# Side-chain replacements in a minibinder against a phage tail protein

The target, a phage tail protein from Hyphomicrobiales: MATKLVAQPLDDILARYGSALEGLGKGKATRVMGRALNYEGQRAFVQVKRALRKQTSIPTAMINRGTKTVKASTKAGGALQFAIVGTGRPLPLKVFGPRQFGAGTKATVWGRRQLFPGAFMGPRPGEIAPRLGGQVFHRDGKSRLPIEMLYGPGIANELVKDESAQSFYEALPRILDRVGKEIATVLRGF

The starting binder, 86 residues long: NKVKKKIKKFKESEEVQKLAKEMKDLKKEKDDDSDEDKEKKIKKKIELIKKFLELPINLINKLKSEDPTEDDIEELVKFFRNFFKQ

Folding the sequences together gives this model.
């Protein structure tokens, strides 16, 4: 499962700028605009990852493995688009530091320590369960079976929500401002 | 001087002046508003930048056949820089 945040290029507008500026003898336009987009996009990526960590409580190492950038091409005819890609399905609750109590299981998820009533860690009390890996379960009714594994957030779903998405949208004016300023640099001839 | 007149006419056009004023007005708004109002302001700024970037493409394409001077190019440079300073 994968999702994207895309720095909305002006559709084909940046490509048309590249072509127009090349016609004025400014043949490095695509390279300069692409570098500007990638520079500001990478800074936005750092902020998005920070927001995603706070929003979800997913460990930083998992966020780093589950997110990447797709950089703008700096070659003529290449895509002048920056994107942040998030991959990963909802993670098992075990990832979020669960501890069992009499009323249920507590875990740090979605930015807060919370109780999941009636949730239990399997399979044996007081043992690290190698085969079940300390998973957190809940019964779906009053019966002892069936049991269902509990999940927290996933990177793909959360990337495009809340503070993660907001951090990216807050960066877009800076990204576009930088690209616009570089048009002046290309016009002047570097 | 034909090129200089085209650049001046473009810079003074009603559409360019309107976008520059809208951007200036947007920066003057207080940012003590709610998170929803902040999102609105960001969306509006993005839209203004997109509209602004769209306008000069046709002018630039026309200039390639008309041998603009360095002074002509500098006027375009000032135009872009002034808009993005705001």
């Amino acid at each position: 499962m994968a999702t994207k945040l895309v720095a909305q290029p002006l559709d084909d507008i940046l490509a048309r700028y590249g072509s127009a500026l090349e016609g004025l003898g400014k043949g490095k336009a695509t390279r300069v605009m692409g570098r500007a987009l990638n520079y500001e996009g990478q800074r936005a990526f750092v902020q998005v990852k920070r927001a995603l960590r706070k929003q979800t409580s997913i460990p930083t190492a998992m966020i780093n493995r589950g997110t990447k950038t797709v950089k703008a091409s700096t070659k003529a005819g290449g895509a002048l688009q920056f994107a942040i890609v998030g991959t990963g399905r909802p993670l098992p609750l075990k990832v979020f530091g669960p501890r069992q109590f009499g009323a249920g299981t507590k875990a740090t998820v979605w930015g807060r320590r919370q109780l999941f009533p009636g949730a239990f860690m399997g399979p044996r009390p007081g043992e690290i369960a190698p085969r079940l890996g300390g998973q957190v379960f809940h019964r779906d009714g009053k019966s002892r079976l069936p049991i269902e594994m509990l999940y927290g957030p996933g990177i793909a779903n959360e990337l495009v929500k809340d503070e993660s998405a907001q951090s990216f949208y807050e960066a877009l004016p800076r990204i576009l401002d930088r690209v616009g300023k570089e048009i002046a640099t290309v016009l002047r001839g570097f | 001087n034909k090129v200089k007149k085209k650049i001046k006419k473009f810079k003074e056009s009603e559409e360019v002046q309107k976008l520059a004023k809208e951007m200036k007005d947007l920066k003057k708004e207080k940012d003590d508003d709610s998170d929803e109002d902040k999102e609105k302001k960001i969306k509006k700024k993005i839209e203004l930048i997109k509209k602004f970037l769209e306008l000069p493409i046709n002018l630039i394409n026309k200039l390639k056949s008309e041998d603009p001077t360095e002074d002509d190019i500098e006027e375009l440079v000032k135009f872009f820089r002034n808009f993005f300073k705001q």

The binder's helices 3 and 4 lie against two mostly helical stretches of the target, around Leu10 to Leu24 and Gln166 to Arg188. All structures and changes in binding here are computed, and none is measured. Each step makes replacements in the binder and compares the variant with the reference, the best design so far.

## Step 1: Pro56 to Asn

Pro56, in helix 3, grazes target Tyr17. Is the Asn variant predicted to bind less well than the reference?

Result: No, about as well, so the reference stays. Asn packs against Tyr17, but binder Leu53 loses its backbone hydrogen bond to that residue. Gains and losses may cancel.

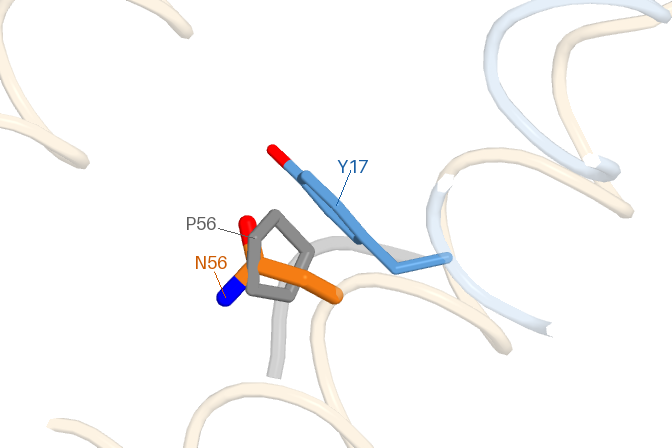
Pro56 to Asn beside target Tyr17, with the old side chain gray, the new one orange and target residues blue. Each close-up shows one of several predicted models, with close polar atoms joined by dashes; some don't hold up in repeat predictions, and the text doesn't count them.

## Step 2: Arg81 to His

Arg81, in helix 4, rests on target Ala184, close to the like-charged Arg188. Is His harmful or helpful?

Result: Harmful, the prediction suggests. His makes no lasting target contact, and binder Lys45 loses its salt bridge to target Asp177. Removing the repulsion is apparently not enough.

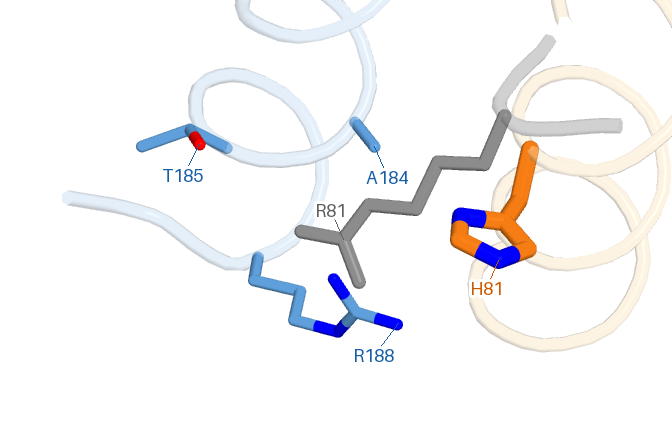
Arg81 to His near target Ala184 and Arg188.

## Step 3: Ile46 to Tyr, Lys64 to Phe, Val77 to Asn

Ile46 contacts target Leu172, Pro173 and Leu176; Lys64 meets target Gly23 and Leu24; Val77 meets target Leu187 and Arg188. Are these replacements likely to reinforce the interaction?

Result: No, they likely undermine it severely. The variant cannot be placed reliably on the target. Aromatic crowding or a polar Asn against Leu187 could be responsible.

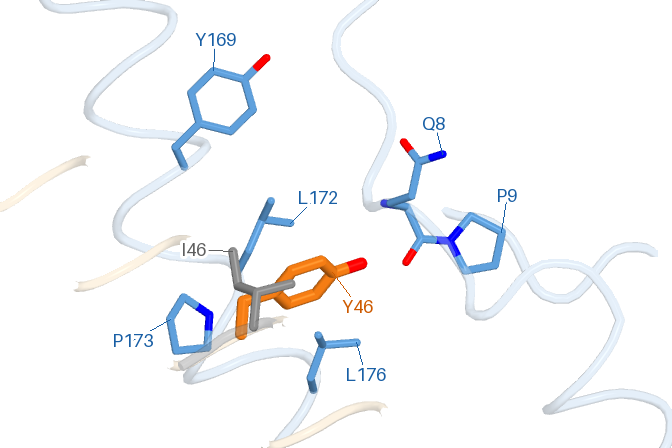
Ile46 to Tyr, overlaid on the reference pose, near target Leu172, Pro173 and Leu176.

## Step 4: Glu39 to Asp, Ile57 to Lys, Ile73 to Lys

Glu39 brushes target Gln166, Ile57 lies on target Ile13, Arg16 and Tyr17, and Ile73 touches target Leu187. Is this variant expected to bind less well?

Result: Yes, far less well, and its position on the target is uncertain. Putting charges on hydrophobic patches is a plausible cause, though no replacement is tested alone.

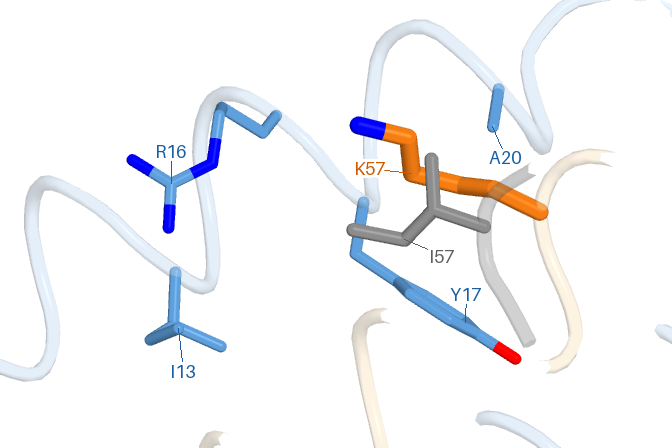
Ile57 to Lys among target Ile13, Arg16, Tyr17 and Ala20.

## Step 5: Arg81 to Glu

Arg81 still sits on target Ala184, near Arg188. Is Glu harmful or helpful?

Result: Helpful, by prediction, and this becomes the reference. Glu forms a salt bridge with Arg188, and binder Leu76 now reaches target Leu187. Unlike His, Glu turns repulsion into attraction, which probably explains the gain.

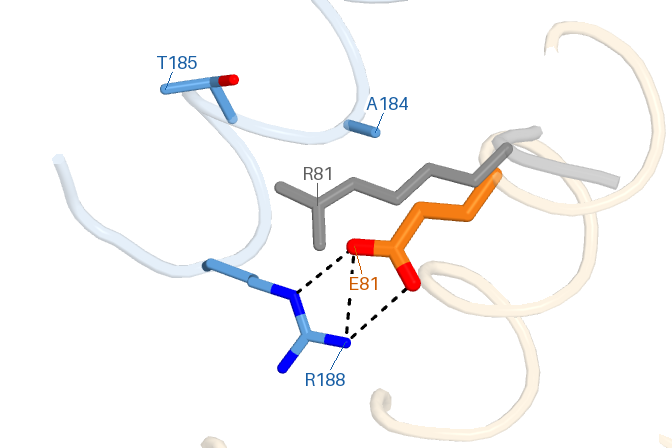
Arg81 to Glu near target Ala184 and Arg188.

## Step 6: Phe84 to Tyr

Phe84, in the loop after helix 4, covers target Asp177, Gly180 and Lys181. Is Tyr likely to reinforce the interaction?

Result: No, it likely undermines it. Tyr hydrogen-bonds to target Tyr17 and packs on Leu176 and Gly180, but binder Ile42 and Lys45 leave target Pro173. Accommodating the hydroxyl may disturb helix 3.

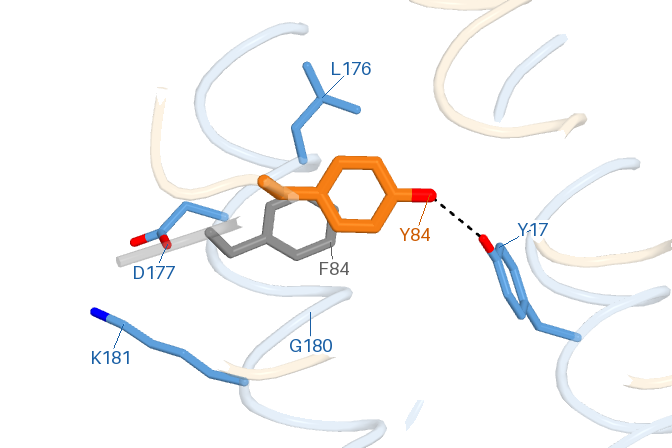
Phe84 to Tyr near target Tyr17, Leu176 and Gly180.

## Step 7: Ile49 to Gln, Lys64 to Gln, Gln86 to Asn

In helix 3, Ile49 touches target Leu176 and Lys64 touches target Gly23; the terminal Gln86 has no stable partner. Is this variant predicted to bind less well?

Result: No, it is predicted to bind better, and all three replacements enter the reference. Gln49 keeps Leu176 while hydrogen-bonding to target Asp177 and the Pro173 backbone. Gln64 meets Gly23 and Leu24, and Asn86 skims Asp177 and Lys181. The hydrogen bonds are an appealing explanation, but the credit cannot be divided.

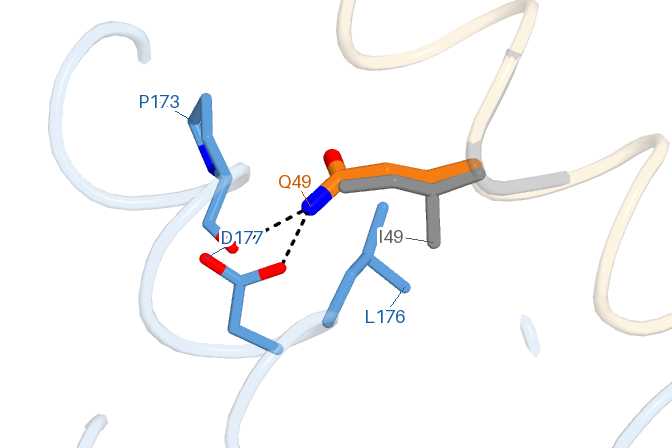
Ile49 to Gln beside target Pro173, Leu176 and Asp177.

## Step 8: Lys85 to Pro

Lys85, in the terminal loop, just reaches target Lys181. Is Pro harmful or helpful?

Result: Neither, in the prediction, so Lys stays. Pro only brushes target Asp177, suggesting that this position contributes little.

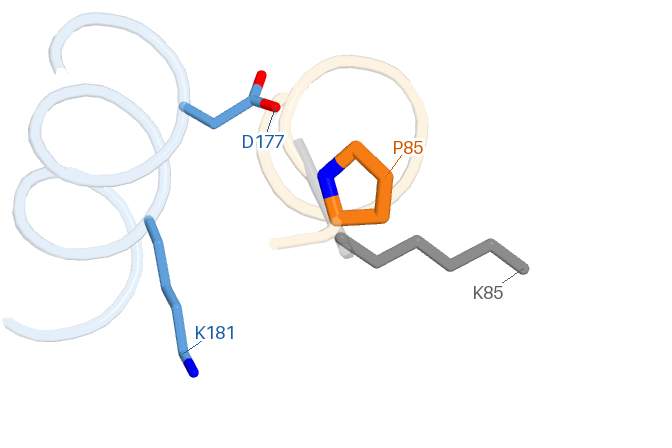
Lys85 to Pro near target Asp177 and Lys181.

## Step 9: Lys43 to Gln, Glu54 to Ile, Gln64 to Ala

In helix 3, Lys43 has no regular partner, Glu54 forms a salt bridge with target Arg16, and Gln64 lies on target Gly23 and Leu24. Is the interaction likely to be reinforced?

Result: No, it is likely much weakened. Gln43 grazes target Tyr169, Ile54 packs on Ile13, and Ala64 keeps both neighbors. The salt bridge disappears, as does binder Gln49's hydrogen bond to target Asp177; either loss may contribute.

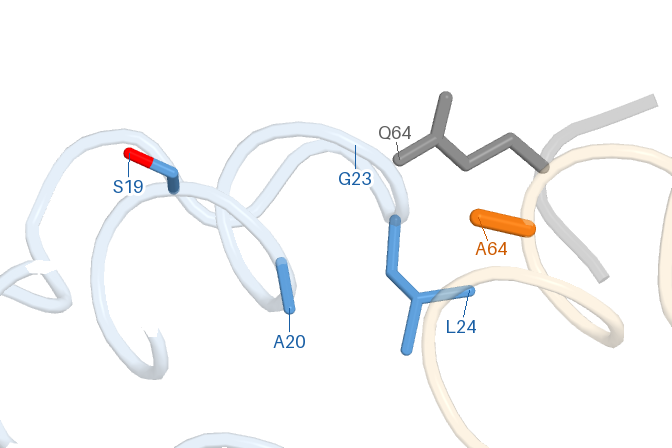
Gln64 to Ala beside target Gly23 and Leu24.

## Step 10: Glu39 to Arg

Glu39, early in helix 3, makes glancing contact with target Gln166. Is the Arg variant expected to bind less well?

Result: No, about as well, and Glu is retained. Arg packs against Gln166, but this edge position seems to tolerate either charge.

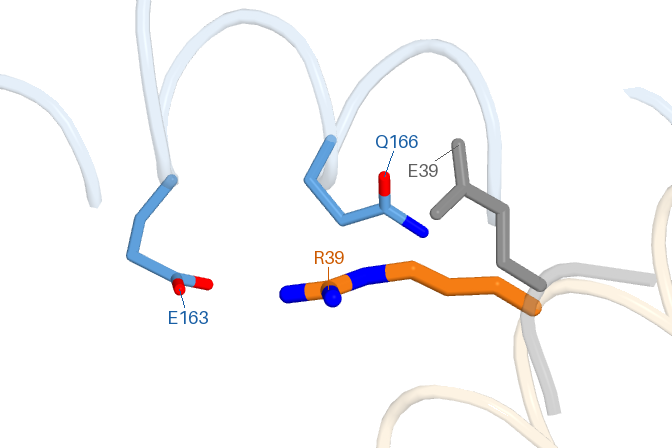
Glu39 to Arg near target Glu163 and Gln166.

## Step 11: Gln64 to Met

Gln64 rests against target Gly23 and Leu24. Is Met harmful or helpful?

Result: Very harmful, according to the prediction. Met keeps only Leu24, while binder Ile60 loses Leu24 and binder Leu76 loses target Leu187. Met may compete with Ile60 and unsettle the surrounding packing.

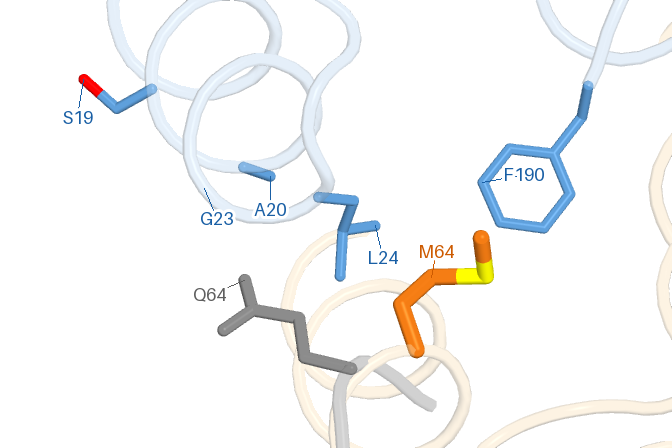
Gln64 to Met near target Ala20, Gly23 and Leu24.

## Step 12: Lys50 to Met

Lys50, in the middle of helix 3, touches target Ile13. Is Met likely to reinforce the interaction?

Result: Yes, it likely does, and the variant becomes the reference. Met reaches target Ala7, Leu10, Ile13 and Leu176. A flexible, uncharged chain probably suits this hydrophobic pocket, which spans both target stretches.

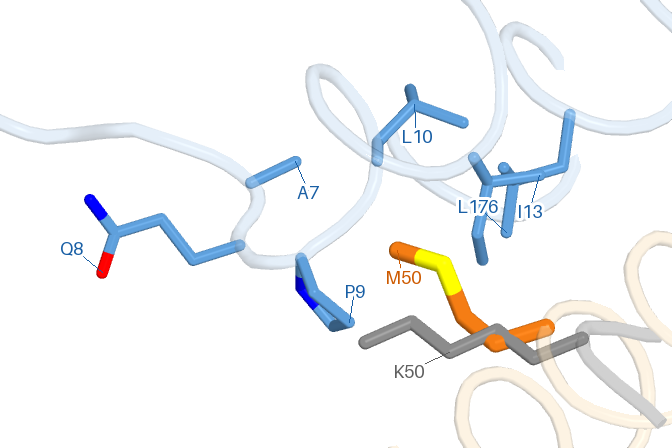
Lys50 to Met among target Ala7, Leu10, Ile13 and Leu176.

## Step 13: Val77 to Thr

Val77, in helix 4, packs against target Leu187 and Arg188. Is the Thr variant predicted to bind less well?

Result: Yes, less well. Thr contacts target Ala184 and Arg188, but both it and binder Leu76 lose Leu187. Thr resembles Val in shape, so its hydroxyl is the likely problem.

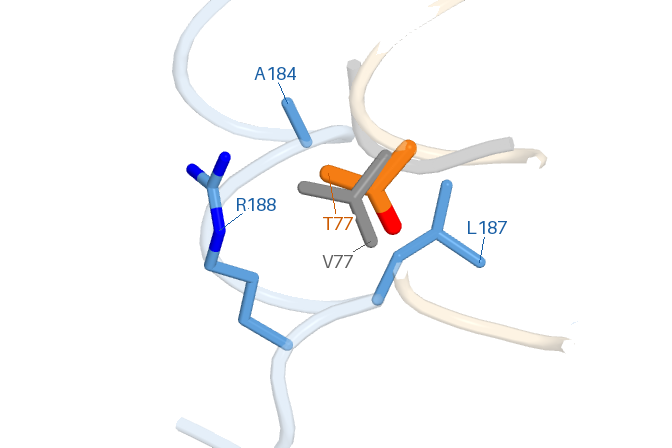
Val77 to Thr near target Ala184, Leu187 and Arg188.

## Step 14: Asp35 to Lys, Lys45 to Arg, Glu70 to Asp

Asp35 has no settled contact, Lys45 rests on target Pro173, and Glu70 skims target Arg188. Is this combination harmful or helpful?

Result: Neither, as computed, and the reference stands. Lys35, Arg45 and Asp70 form salt bridges with target Glu163, Asp177 and Lys26, respectively. Such pairs may gain little where water competes for the charges.

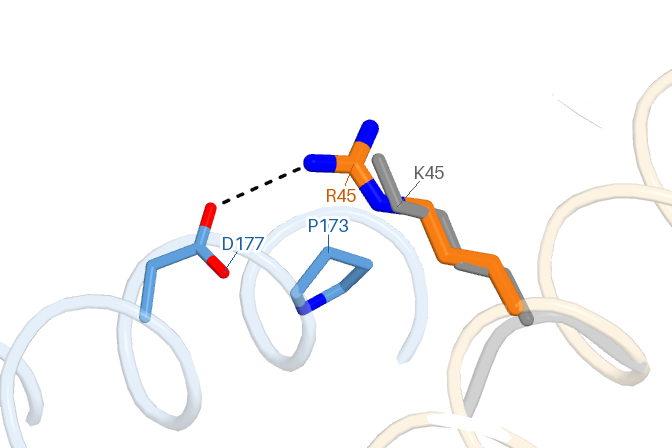
Lys45 to Arg beside target Pro173 and Asp177.

## Step 15: Pro56 to Asn

Pro56 still grazes target Tyr17, but the reference has changed since step 1. Is Asn now likely to reinforce the interaction?

Result: No, it likely undermines it badly. Asn again packs on Tyr17, and binder Leu53 again loses its hydrogen bond. Binder Met50 also loses target Leu176, and binder Phe80 loses target Ala184. The cost apparently depends on the surrounding design.

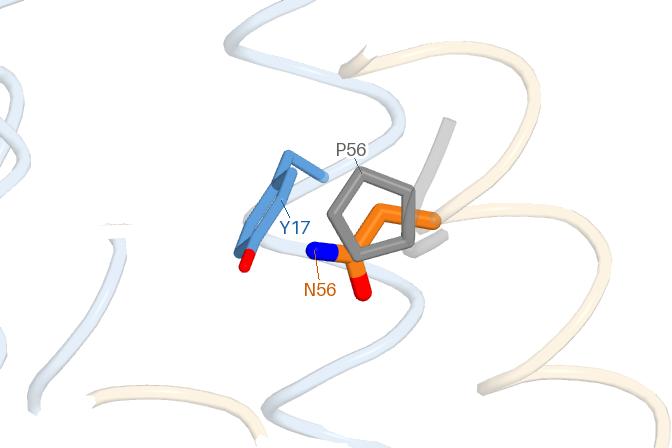
Pro56 to Asn beside target Tyr17.

## Step 16: Asp25 to Glu

Asp25, in helix 2, lies away from the target. Is the Glu variant expected to bind less well?

Result: No, about equally well, so Asp stays. Glu keeps the charge and likewise finds no partner.

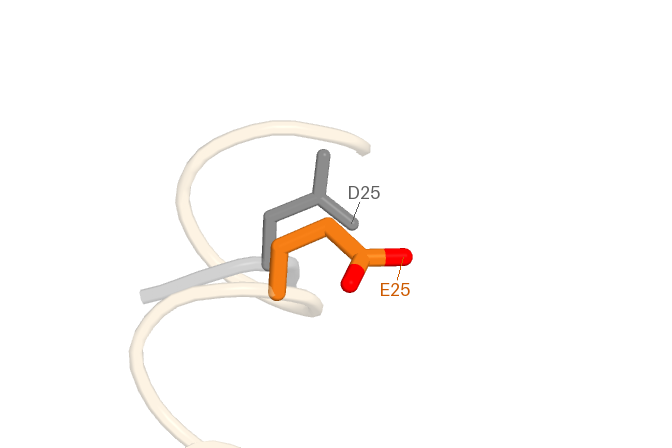
Asp25 to Glu, with no target residue near enough to show.

## Step 17: Glu74 to Ile, Val77 to Leu, Phe80 to Ile

In helix 4, Glu74 pairs with target Arg188, Val77 meets target Leu187 and Arg188, and Phe80 contacts target Tyr17, Ile183, Ala184 and Leu187. Are these replacements harmful or helpful?

Result: They are predicted to be very harmful. Ile74 loses the salt bridge, Leu77 packs on Ala184 and Leu187, and Ile80 only brushes target Gly180. Losing the ring and the charge pair probably matters, though their effects are not separated.

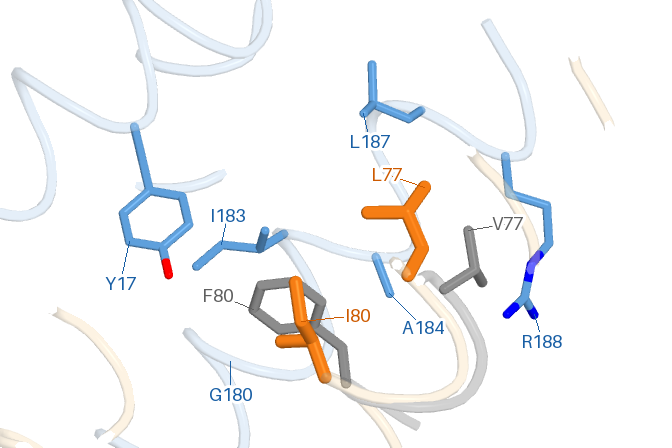
Val77 to Leu and Phe80 to Ile near target Tyr17, Ile183, Ala184 and Leu187.

## Step 18: Leu76 to Thr

Leu76, in helix 4, lies against target Leu187. Is Thr likely to reinforce the interaction?

Result: No, it likely weakens it greatly. Thr loses Leu187, as does binder Ile73, while binder Pro68 and Phe80 lose target Leu24 and Tyr17, respectively. Leu76 seems to brace a whole hydrophobic cluster.

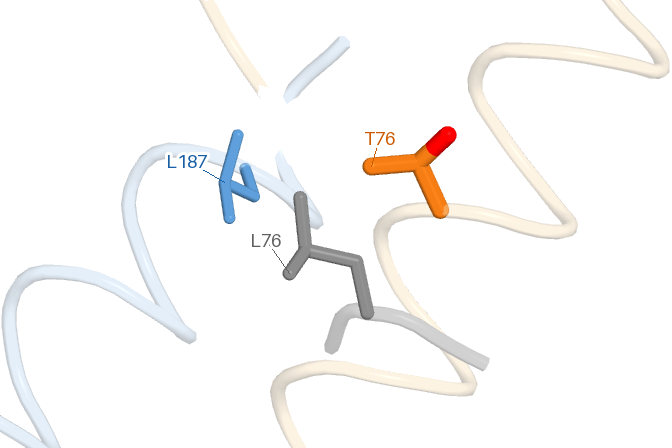
Leu76 to Thr near target Leu187.

## The best design

The reference from step 12 is best overall: NKVKKKIKKFKESEEVQKLAKEMKDLKKEKDDDSDEDKEKKIKKKIELQMKFLELPINLINKLQSEDPTEDDIEELVKFFENFFKN

It carries Ile49 to Gln, Lys50 to Met, Lys64 to Gln, Arg81 to Glu and Gln86 to Asn. Its interface is confidently modelled, and its predicted binding is far better than the starting binder's.

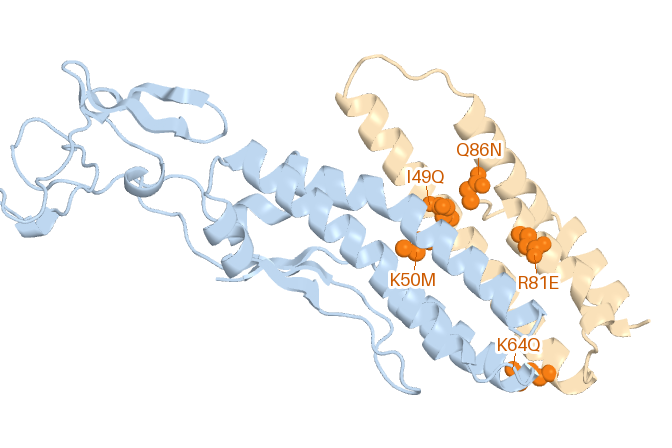
The final complex, with the target pale blue, the binder pale orange and side chains differing from the start as orange spheres.

## What the target wants

The predictions favor a hydrophobic center. Binder Met50 fills the pocket by target Leu10, Ile13 and Leu176, while binder Leu76 and Val77 cover target Leu187. Binder Ile46, Ile57, Ile73 and Phe80 also look worth keeping, although they are replaced only in combinations.

Around this center, the predictions favor matched polar groups: binder Glu74 and Glu81 facing target Arg188, Glu54 facing target Arg16, Gln49 bonding to target Pro173 and Asp177, and Gln64 bonding to the backbone of target Ala20.

They disfavor polar Thr at binder positions 76 and 77, Met at 64, Arg or His at 81, Tyr at 84 and, in the final design, Asn at 56. Extra salt bridges at the rim bring no clear predicted gain.